# Reading an antibody interface on a DUF1330 domain-containing protein

Target, a DUF1330 domain-containing protein: MSSILPNDEALRALASNPDESIVVMLNLLKFRGEEGAQAYGRYMKNVSKILEARGARVVYSGKATELLVGDETWDAIILVEYPSRKVFLEMINSPEYQKAHVDREQGLERTVLYAMSSMGEGERFSK

Starting antibody Fv: VH: DVQLQESGPSLVKPSQTLSLTCSVTGDSIFFTLWSWIRKFPGNRLEYMGYVAYDGSTEYNPSLKSRISITRDTSKNQYYLDLNSVTTEDTATYYCANYPLRYWGQGTLVTVSA VL: DIVLTQSPATLSVTPGNSVSLSCRASQSIYSKLHWYQQKSHESPRLLIKYASILESGIPSRFSGSGSGTDFTLSINSVETEDFGMYFCQQLGDWPLTFGGGTKLEIK

This is the structural model for those sequences.
Amino acid sequence: MSSILPNDEALRALASNPDESIVVMLNLLKFRGEEGAQAYGRYMKNVSKILEARGARVVYSGKATELLVGDETWDAIILVEYPSRKVFLEMINSPEYQKAHVDREQGLERTVLYAMSSMGEGERFSK
Amino acid sequence: DVQLQESGPSLVKPSQTLSLTCSVTGDSIFFTLWSWIRKFPGNRLEYMGYVAYDGSTEYNPSLKSRISITRDTSKNQYYLDLNSVTTEDTATYYCANYPLRYWGQGTLVTVSA
Amino acid sequence: DIVLTQSPATLSVTPGNSVSLSCRASQSIYSKLHWYQQKSHESPRLLIKYASILESGIPSRFSGSGSGTDFTLSINSVETEDFGMYFCQQLGDWPLTFGGGTKLEIK
């Protein structure tokens, strides 16, 4: 509920997934006020270098404005594309990421991090 | 929740290698920098260094030629080796996660002839 | 290395009174400072993270303030279980460093 970090079970599930294709990480972000937003900005500045070095990229970022349906408020969303789940796992286990992560922990009141498989043209939600 | 537990000898002779083990339960050593810290008599704390899950390390410059931190991911353990100890290495040794939220209980190591 | 200077070295207080402990950094560390409590024969316990964020499970009588170089840990209405050592720790630069500590003792 208040966890900012993925637990061991979730990380092992990600690691054991045999899908070696591109993965998109959905980040829903709620900042610790303005100071938190600034901390998250420092994190993203440092992490962008780490992402580039590993072939990953931010494919979308946006500020939340009007909540049209639902009860949960968020401040922002970021979608980050990784070449594979393995690349993501190697990144989060690296010292450079772990040092940058201090600013992420300071910045976020709460978050959702979800691994997503991109749908191809014509692919359906139902099977 | 994470629990960390130090183990190893409580007495080491000068010039020998101090070797300690940290056993981690609750979470794996995956997704953090697994750290060693020591507290000298007189309450001075020193961050010694870490090992990451990928095996990479970084050591306090004050110790870099004498220190080795390694890990065994299959046992969920990581290790401290401090070479060529002197009585000045007498301290309570702690293992902890980065950036030092969870600490082991600590183990006193005395370096004495 | 970033040097953290804690003051006072010892602080004597009667339970029920409030105290403030100081930590000063040798250079700006923004808000990258943690506060720990350590009682005799125990490991350090994280109280305040990032200068002002109360750690889960820590009583609300503890609070932190400051940024840059000057930081304060405040304990409102000290209780008997609060006596012990208090350390600040910085995350602004490698290696991580600690202050020399403040001993909080019963008057």
């Amino acid at each position: 509920m208040s966890s900012i970090l993925p637990n061991d079970e979730a990380l092992r599930a990600l690691a054991s997934n045999p899908d070696e294709s591109i993965v998109v990480m959905l980040n829903l972000l709620k900042f610790r006020g303005e100071e938190g937003a600034q901390a998250y900005g420092r994190y993203m500045k440092n992490v962008s270098k780490i992402l580039e070095a590993r072939g990953a990229r931010v494919v979308y970022s946006g500020k939340a404005t009007e909540l049209l349906v639902g009860d949960e408020t968020w401040d922002a969303i970021i979608l980050v594309e990784y070449p594979s789940r393995k690349v993501f796992l190697e990144m989060i286990n690296s010292p450079e990421y772990q040092k940058a992560h201090v600013d992420r922990e300071q910045g976020l009141e709460r978050t959702v991090l979800y691994a997503m498989s991109s749908m191809g043209e014509g692919e359906r939600f139902s099977k | 929740d994470v629990q960390l537990q130090e183990s190893g000898p409580s007495l080491v002779k000068p010039s020998q290698t101090l070797s300690l083990t940290c056993s981690v339960t609750g979470d794996s050593i995956f997704f953090t920098l697994w750290s060693w810290i020591r507290k000298f008599p007189g309450n001075r704390l020193e961050y010694m260094g870490y090992v990451a899950y990928d095996g990479s390390t970084e050591y306090n410059p004050s110790l870099k030629s004498r220190i080795s931190i390694t890990r065994d991911t299959s046992k969920n353990q990581y290790y401290l080796d401090l070479n060529s100890v002197t009585t000045e290495d007498t301290a309570t040794y702690y293992c902890a996660n980065y950036p030092l939220r969870y600490w082991g209980q600590g183990t006193l190591v005395t370096v004495s002839a | 290395d970033i040097v953290l200077t804690q003051s006072p070295a010892t602080l004597s207080v009667t339970p029920g009174n409030s105290v403030s402990l100081s930590c000063r950094a040798s250079q700006s560390i923004y808000s990258k400072l943690h506060w720990y409590q350590q009682k005799s024969h125990e490991s350090p316990r994280l109280l305040i993270k990032y200068a002002s964020i109360l750690e889960s499970g820590i009583p609300s009588r503890f609070s932190g303030s400051g940024s840059g170089t000057d930081f304060t840990l405040s304990i409102n209405s000290v209780e008997t279980e609060d006596f012990g050592m208090y350390f600040c720790q910085q995350l602004g630069d490698w290696p991580l460093t600690f202050g020399g500590g403040t001993k909080l003792e019963i008057k």

The site is mostly helical. One stretch of the target, from Ile92 to Gln106, mixes nonpolar residues such as Pro95 and Val102 with the charged Lys99, Asp103 and Glu105. The heavy chain also reaches target Leu5, Pro6, Asp8 and Leu11 near the N terminus, while the light chain faces target Arg32, Glu35 and Arg42.

All structures and outcomes here are computational predictions, and none has been checked by experiment. Each design is made from the running best and compared with it. Antibody residues are marked heavy or light and are numbered sequentially along each chain.

## The heavy loops and the target helices

Q: How does heavy p.Leu33Gln, in CDR-H1, compare with the starting design?

A: It ranks far lower, and the start remains the running best. Heavy Leu33 rests against target Pro95 and Gln98, whereas the glutamine design cannot be placed reliably on the target, so its contacts are unknown. A polar amide is plausibly a poor substitute for a hydrocarbon side chain beside the proline ring.

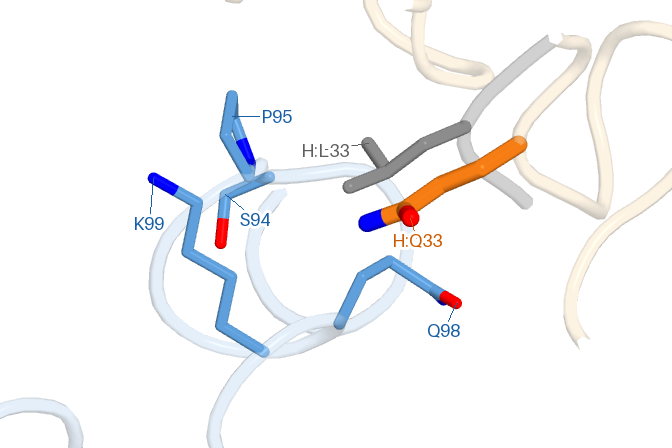
Heavy p.Leu33Gln is overlaid on the earlier pose near target Ser94, Pro95, Gln98 and Lys99, with the old side chain gray, the new one orange and the target residues blue. In every panel, a dashed line is a polar contact in that particular model; some don't hold up in repeat predictions, and the text doesn't count them.

Q: What follows from heavy p.Arg101Tyr in CDR-H3?

A: This design ranks higher and becomes the running best. The arginine has no consistent partner, but the tyrosine lies against target Glu105 and hydrogen-bonds to it. A rigid ring may present a polar group more dependably than a flexible arginine, despite the latter's complementary charge. Elsewhere, light Tyr30 gains contact with target Arg42, and heavy Phe30 loses contact with target Leu89.

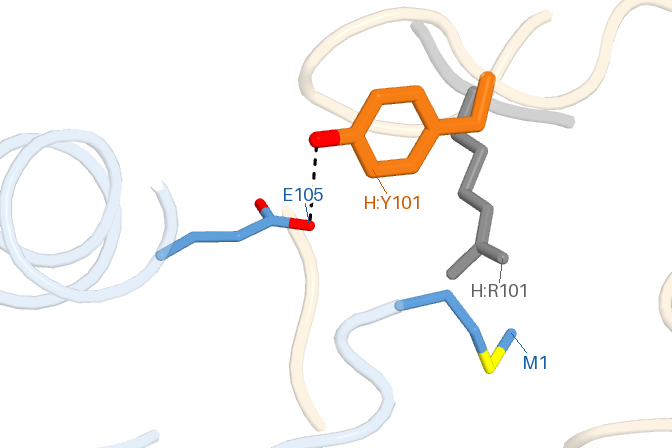
Heavy p.Arg101Tyr is shown with target Met1 and Glu105.

Q: Where does heavy p.Phe30His, in CDR-H1, place the design?

A: It ranks lower, so phenylalanine stays. Both rings touch target Leu11, and the contacts alone do not explain the drop. Histidine is smaller and more polar, which may make it a weaker match for a leucine surface.

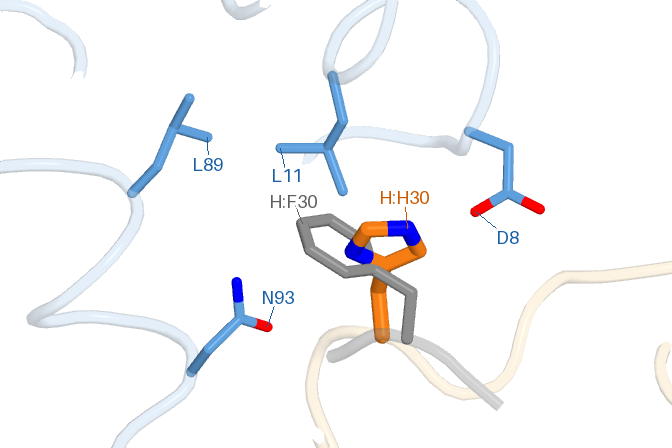
Heavy p.Phe30His appears among target Asp8, Leu11, Leu89 and Asn93.

Q: What is the effect of heavy p.Ser56Pro in CDR-H2?

A: The ranking is about the same, and the mutation is not carried forward. Serine only grazes target Pro95, while the new proline settles against it, and heavy Phe31 picks up target Pro6. Added nonpolar contact evidently need not improve a design.

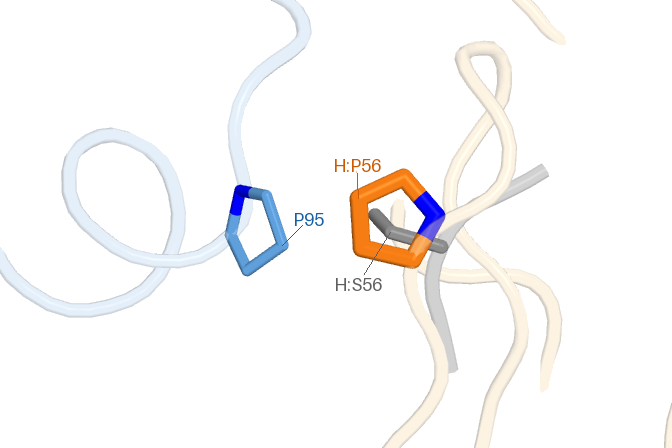
Heavy p.Ser56Pro is drawn beside target Pro95.

Q: How do heavy p.Phe31Val and p.Leu33Phe in CDR-H1 fare together with heavy p.Ser56Gly in CDR-H2?

A: The combination ranks far lower, and none of it is kept. Beforehand, heavy Phe31 touches target Leu5 and makes a backbone hydrogen bond to target Gln98, heavy Leu33 covers target Pro95 and Gln98, and heavy Ser56 skims that proline. Afterward, no trustworthy arrangement of the complex emerges. Shrinking one side chain, enlarging another and adding a flexible glycine could each disturb the fit, so no single mutation can be blamed.

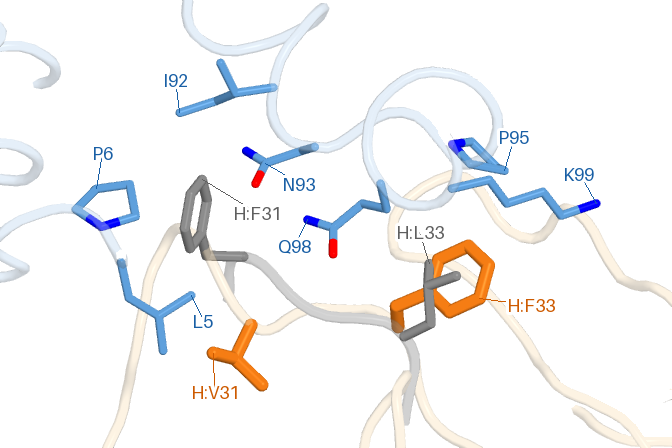
Heavy p.Phe31Val and p.Leu33Phe are shown with target Leu5, Pro6, Ile92, Asn93, Pro95, Gln98 and Lys99.

## Charged target residues facing both chains

Q: What happens when heavy p.Phe31Ser in CDR-H1 joins light p.Tyr30Gln in CDR-L1 and light p.Ile53Asp in CDR-L2?

A: The design ranks lower, leaving the running best unchanged. Heavy Ser31 gives up the ring's contact with target Leu5, although its backbone bonds to target Asn93 as well as Gln98. Light Gln30 stays against target Arg42 and adds a hydrogen bond, and light Asp53 replaces packing against target Arg32 with a salt bridge. These polar gains may not repay the lost nonpolar contact, since polar groups must shed water to pair, but the three effects cannot be separated.

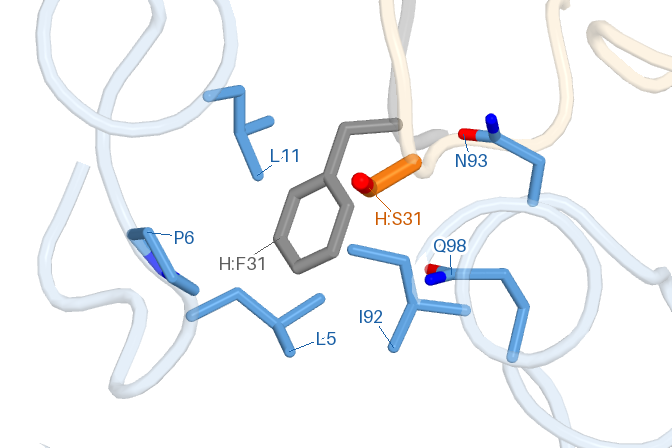
Heavy p.Phe31Ser is seen with target Leu5, Pro6, Leu11, Ile92, Asn93 and Gln98.

Q: How does the design respond to heavy p.Glu58Ile in CDR-H2?

A: It ranks far lower, and glutamate is retained. Heavy Glu58 forms a salt bridge with target Lys99, which isoleucine cannot do. The new design's position on the target is uncertain, so the missing charge pair is a likely cause but remains an inference.

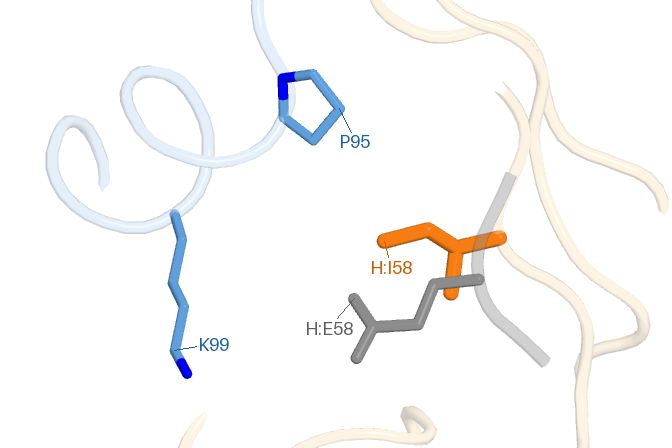
Heavy p.Glu58Ile is pictured near target Pro95 and Lys99.

Q: What does light p.Ser31Tyr do in CDR-L1?

A: The resulting design ranks lower and is set aside. Serine hydrogen-bonds to target Glu35, whereas tyrosine leans on target Gln106 instead. Heavy Phe31 also gains target Pro6, and light Lys32 no longer lies close to the like charge of target Arg42. Those changes look helpful, which suggests that the serine's hydrogen bond or small size matters more.

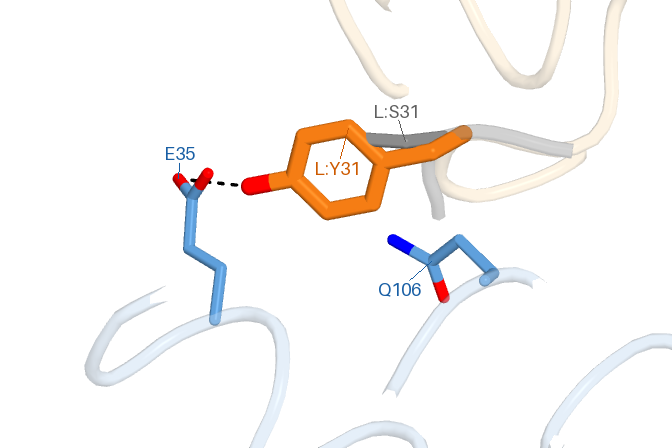
Light p.Ser31Tyr is displayed with target Glu35 and Gln106.

Q: At the next position in CDR-L1, how does light p.Lys32Tyr fare?

A: It ranks lower, so lysine remains. Light Lys32 touches target Val102 and forms a salt bridge with target Asp103, though it sits near the positive target Arg42. Tyrosine hydrogen-bonds to both charged residues and lies against target Asp103 and Gln106. The salt bridge, perhaps with the valine contact, seems to be worth more than these neutral interactions, even with a repulsion nearby.

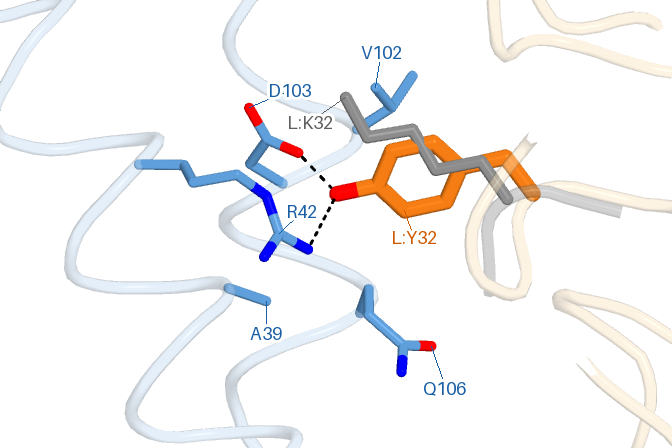
Light p.Lys32Tyr appears with target Ala39, Arg42, Val102, Asp103 and Gln106.

## CDR-H3 and the loops near the target's N terminus

Q: What comes of heavy p.Tyr98Phe in CDR-H3?

A: The design ranks higher and takes over as the running best. Either ring sits against target Val102, so the contacts offer no clear reason. The mutation removes only a hydroxyl, and one possibility is that a wholly nonpolar ring is easier to bury beside valine.

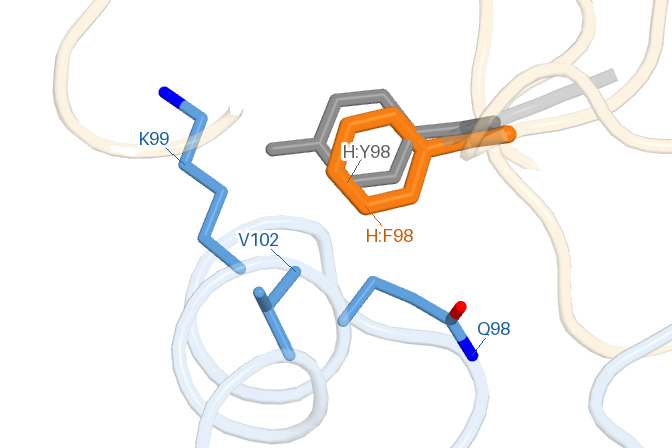
Heavy p.Tyr98Phe is drawn with target Gln98, Lys99 and Val102.

Q: Where does heavy p.Ser28Tyr, in CDR-H1, leave the ranking?

A: It is roughly level, and this design is not adopted. The backbone hydrogen bond to target Asp8 persists, and the ring adds contact with target Leu5 and Asn7. Light Tyr50 gains a hydrogen bond to the backbone of target Val102, while heavy Phe31 loses its backbone bond to target Asn93. A position that bonds through its backbone may be fairly indifferent to its side chain.

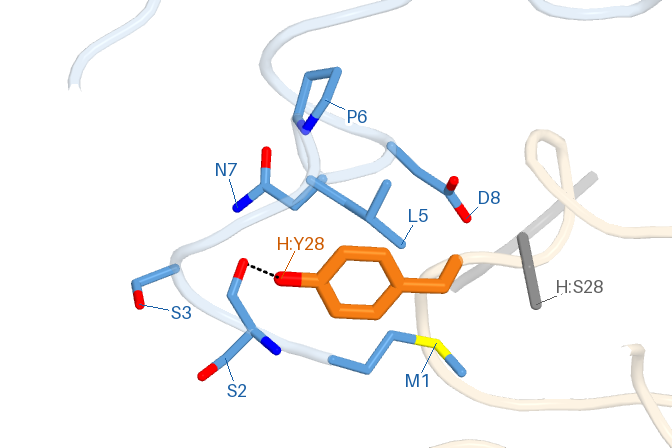
Heavy p.Ser28Tyr is shown by the target's N terminus, including Leu5, Pro6, Asn7 and Asp8.

Q: How does heavy p.Tyr101Met, in CDR-H3, compare with the running best?

A: The two rank about equally, and tyrosine stays. Methionine merely brushes target Glu105, without the tyrosine's hydrogen bond or close packing. This tempers the earlier explanation: the gain at this position may owe more to replacing arginine with a large neutral residue than to the hydrogen bond.

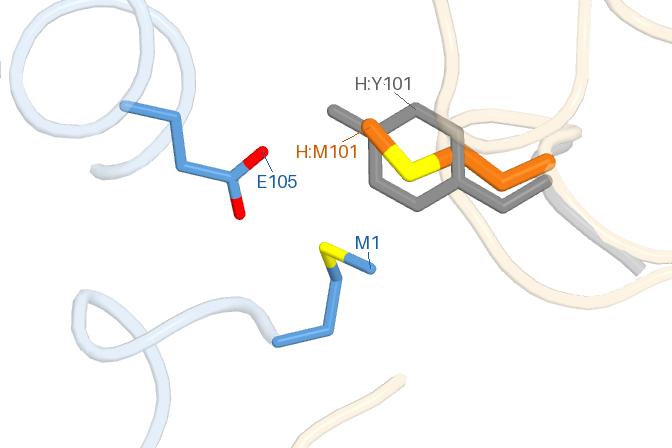
Heavy p.Tyr101Met is seen alongside target Met1 and Glu105.

Q: What results from heavy p.Phe31Leu in CDR-H1?

A: The ranking hardly moves, and phenylalanine is kept. In the running best, heavy Phe31 contacts target Leu5, Pro6, Leu11 and Ile92, with backbone hydrogen bonds to target Asn93 and Gln98. Leucine makes only a glancing contact with that glutamine.

Its neighbors shift, however. Heavy Ile29 reaches target Leu11, and heavy Phe30 reaches target Pro6 and Ile92. Target Asp8 loses both its bond to heavy Ser28 and its unfavorable proximity to heavy Asp27, and heavy Tyr53 leaves target Asn93. The loop appears to compensate by covering much of the same nonpolar patch with other residues.

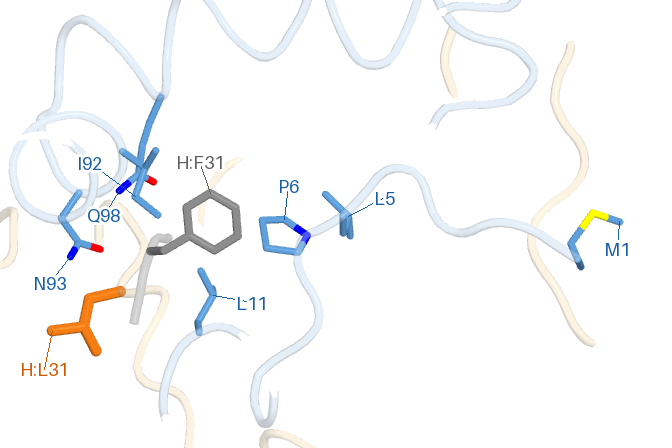
Heavy p.Phe31Leu is pictured with target Met1, Leu5, Pro6, Leu11, Ile92, Asn93 and Gln98.

Q: How do heavy p.Ser28Tyr and p.Ile29Leu in CDR-H1 perform with heavy p.Tyr53Leu in CDR-H2?

A: Together they rank higher, and all three are carried forward. Heavy Ile29 has no lasting target contact, but heavy Leu29 nestles against target Asp8, Leu11 and Arg12 and makes a backbone hydrogen bond to that aspartate. Heavy Tyr28 preserves the backbone bond to target Asp8, and heavy Leu53 touches target Asn93 as the tyrosine does.

Heavy Phe30 gains target Leu5 and Pro6 and a backbone bond to target Gln98, while heavy Phe31 loses target Ile92 and its bond to target Asn93. A reseated CDR-H1 may explain the improvement. Heavy p.Ser28Tyr alone is neutral and neither leucine is tested separately, so the credit belongs to the combination.

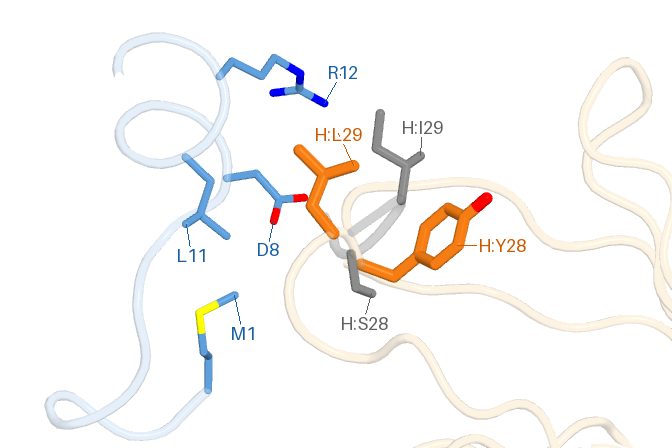
Heavy p.Ile29Leu and p.Ser28Tyr are shown with target Met1, Asp8, Leu11 and Arg12.

## The whole interface

This last design is the overall best, ranking far higher than the start with a confidently predicted interface. It carries heavy p.Ser28Tyr, p.Ile29Leu, p.Tyr53Leu, p.Tyr98Phe and p.Arg101Tyr, and its light chain is unchanged.

Final design: VH: DVQLQESGPSLVKPSQTLSLTCSVTGDYLFFTLWSWIRKFPGNRLEYMGYVALDGSTEYNPSLKSRISITRDTSKNQYYLDLNSVTTEDTATYYCANFPLYYWGQGTLVTVSA VL: DIVLTQSPATLSVTPGNSVSLSCRASQSIYSKLHWYQQKSHESPRLLIKYASILESGIPSRFSGSGSGTDFTLSINSVETEDFGMYFCQQLGDWPLTFGGGTKLEIK

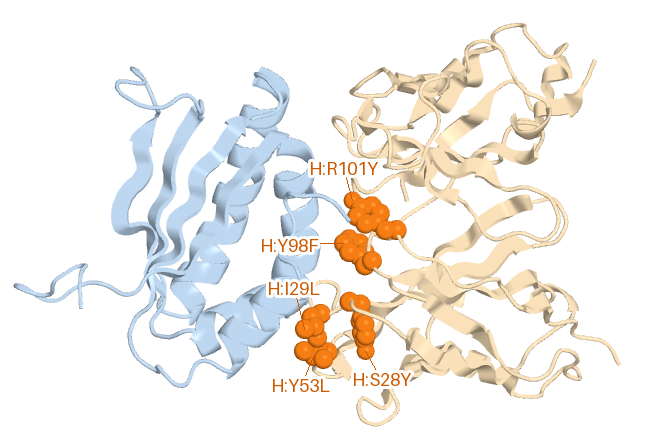
The final complex shows the target in pale blue and the antibody in pale orange, with side chains that differ from the start as orange spheres.

The predictions favor hydrophobic side chains at heavy positions 29 to 31, sharing coverage of target Leu5, Pro6 and Leu11, with backbone hydrogen bonds to target Asp8 and Gln98. They also favor leucine at heavy 33 against target Pro95, phenylalanine at heavy 98 against target Val102, and tyrosine or methionine over arginine at heavy 101. Heavy positions 28 and 56 tolerate the single substitutions tried.

Around these contacts, the predictions favor keeping heavy Glu58 paired with target Lys99, light Lys32 with target Asp103, and the small light Ser31 with target Glu35. They argue against making the hydrophobic CDR-H1 residues polar, replacing those salt bridges with neutral side chains, or assuming that extra contacts alone make a better design.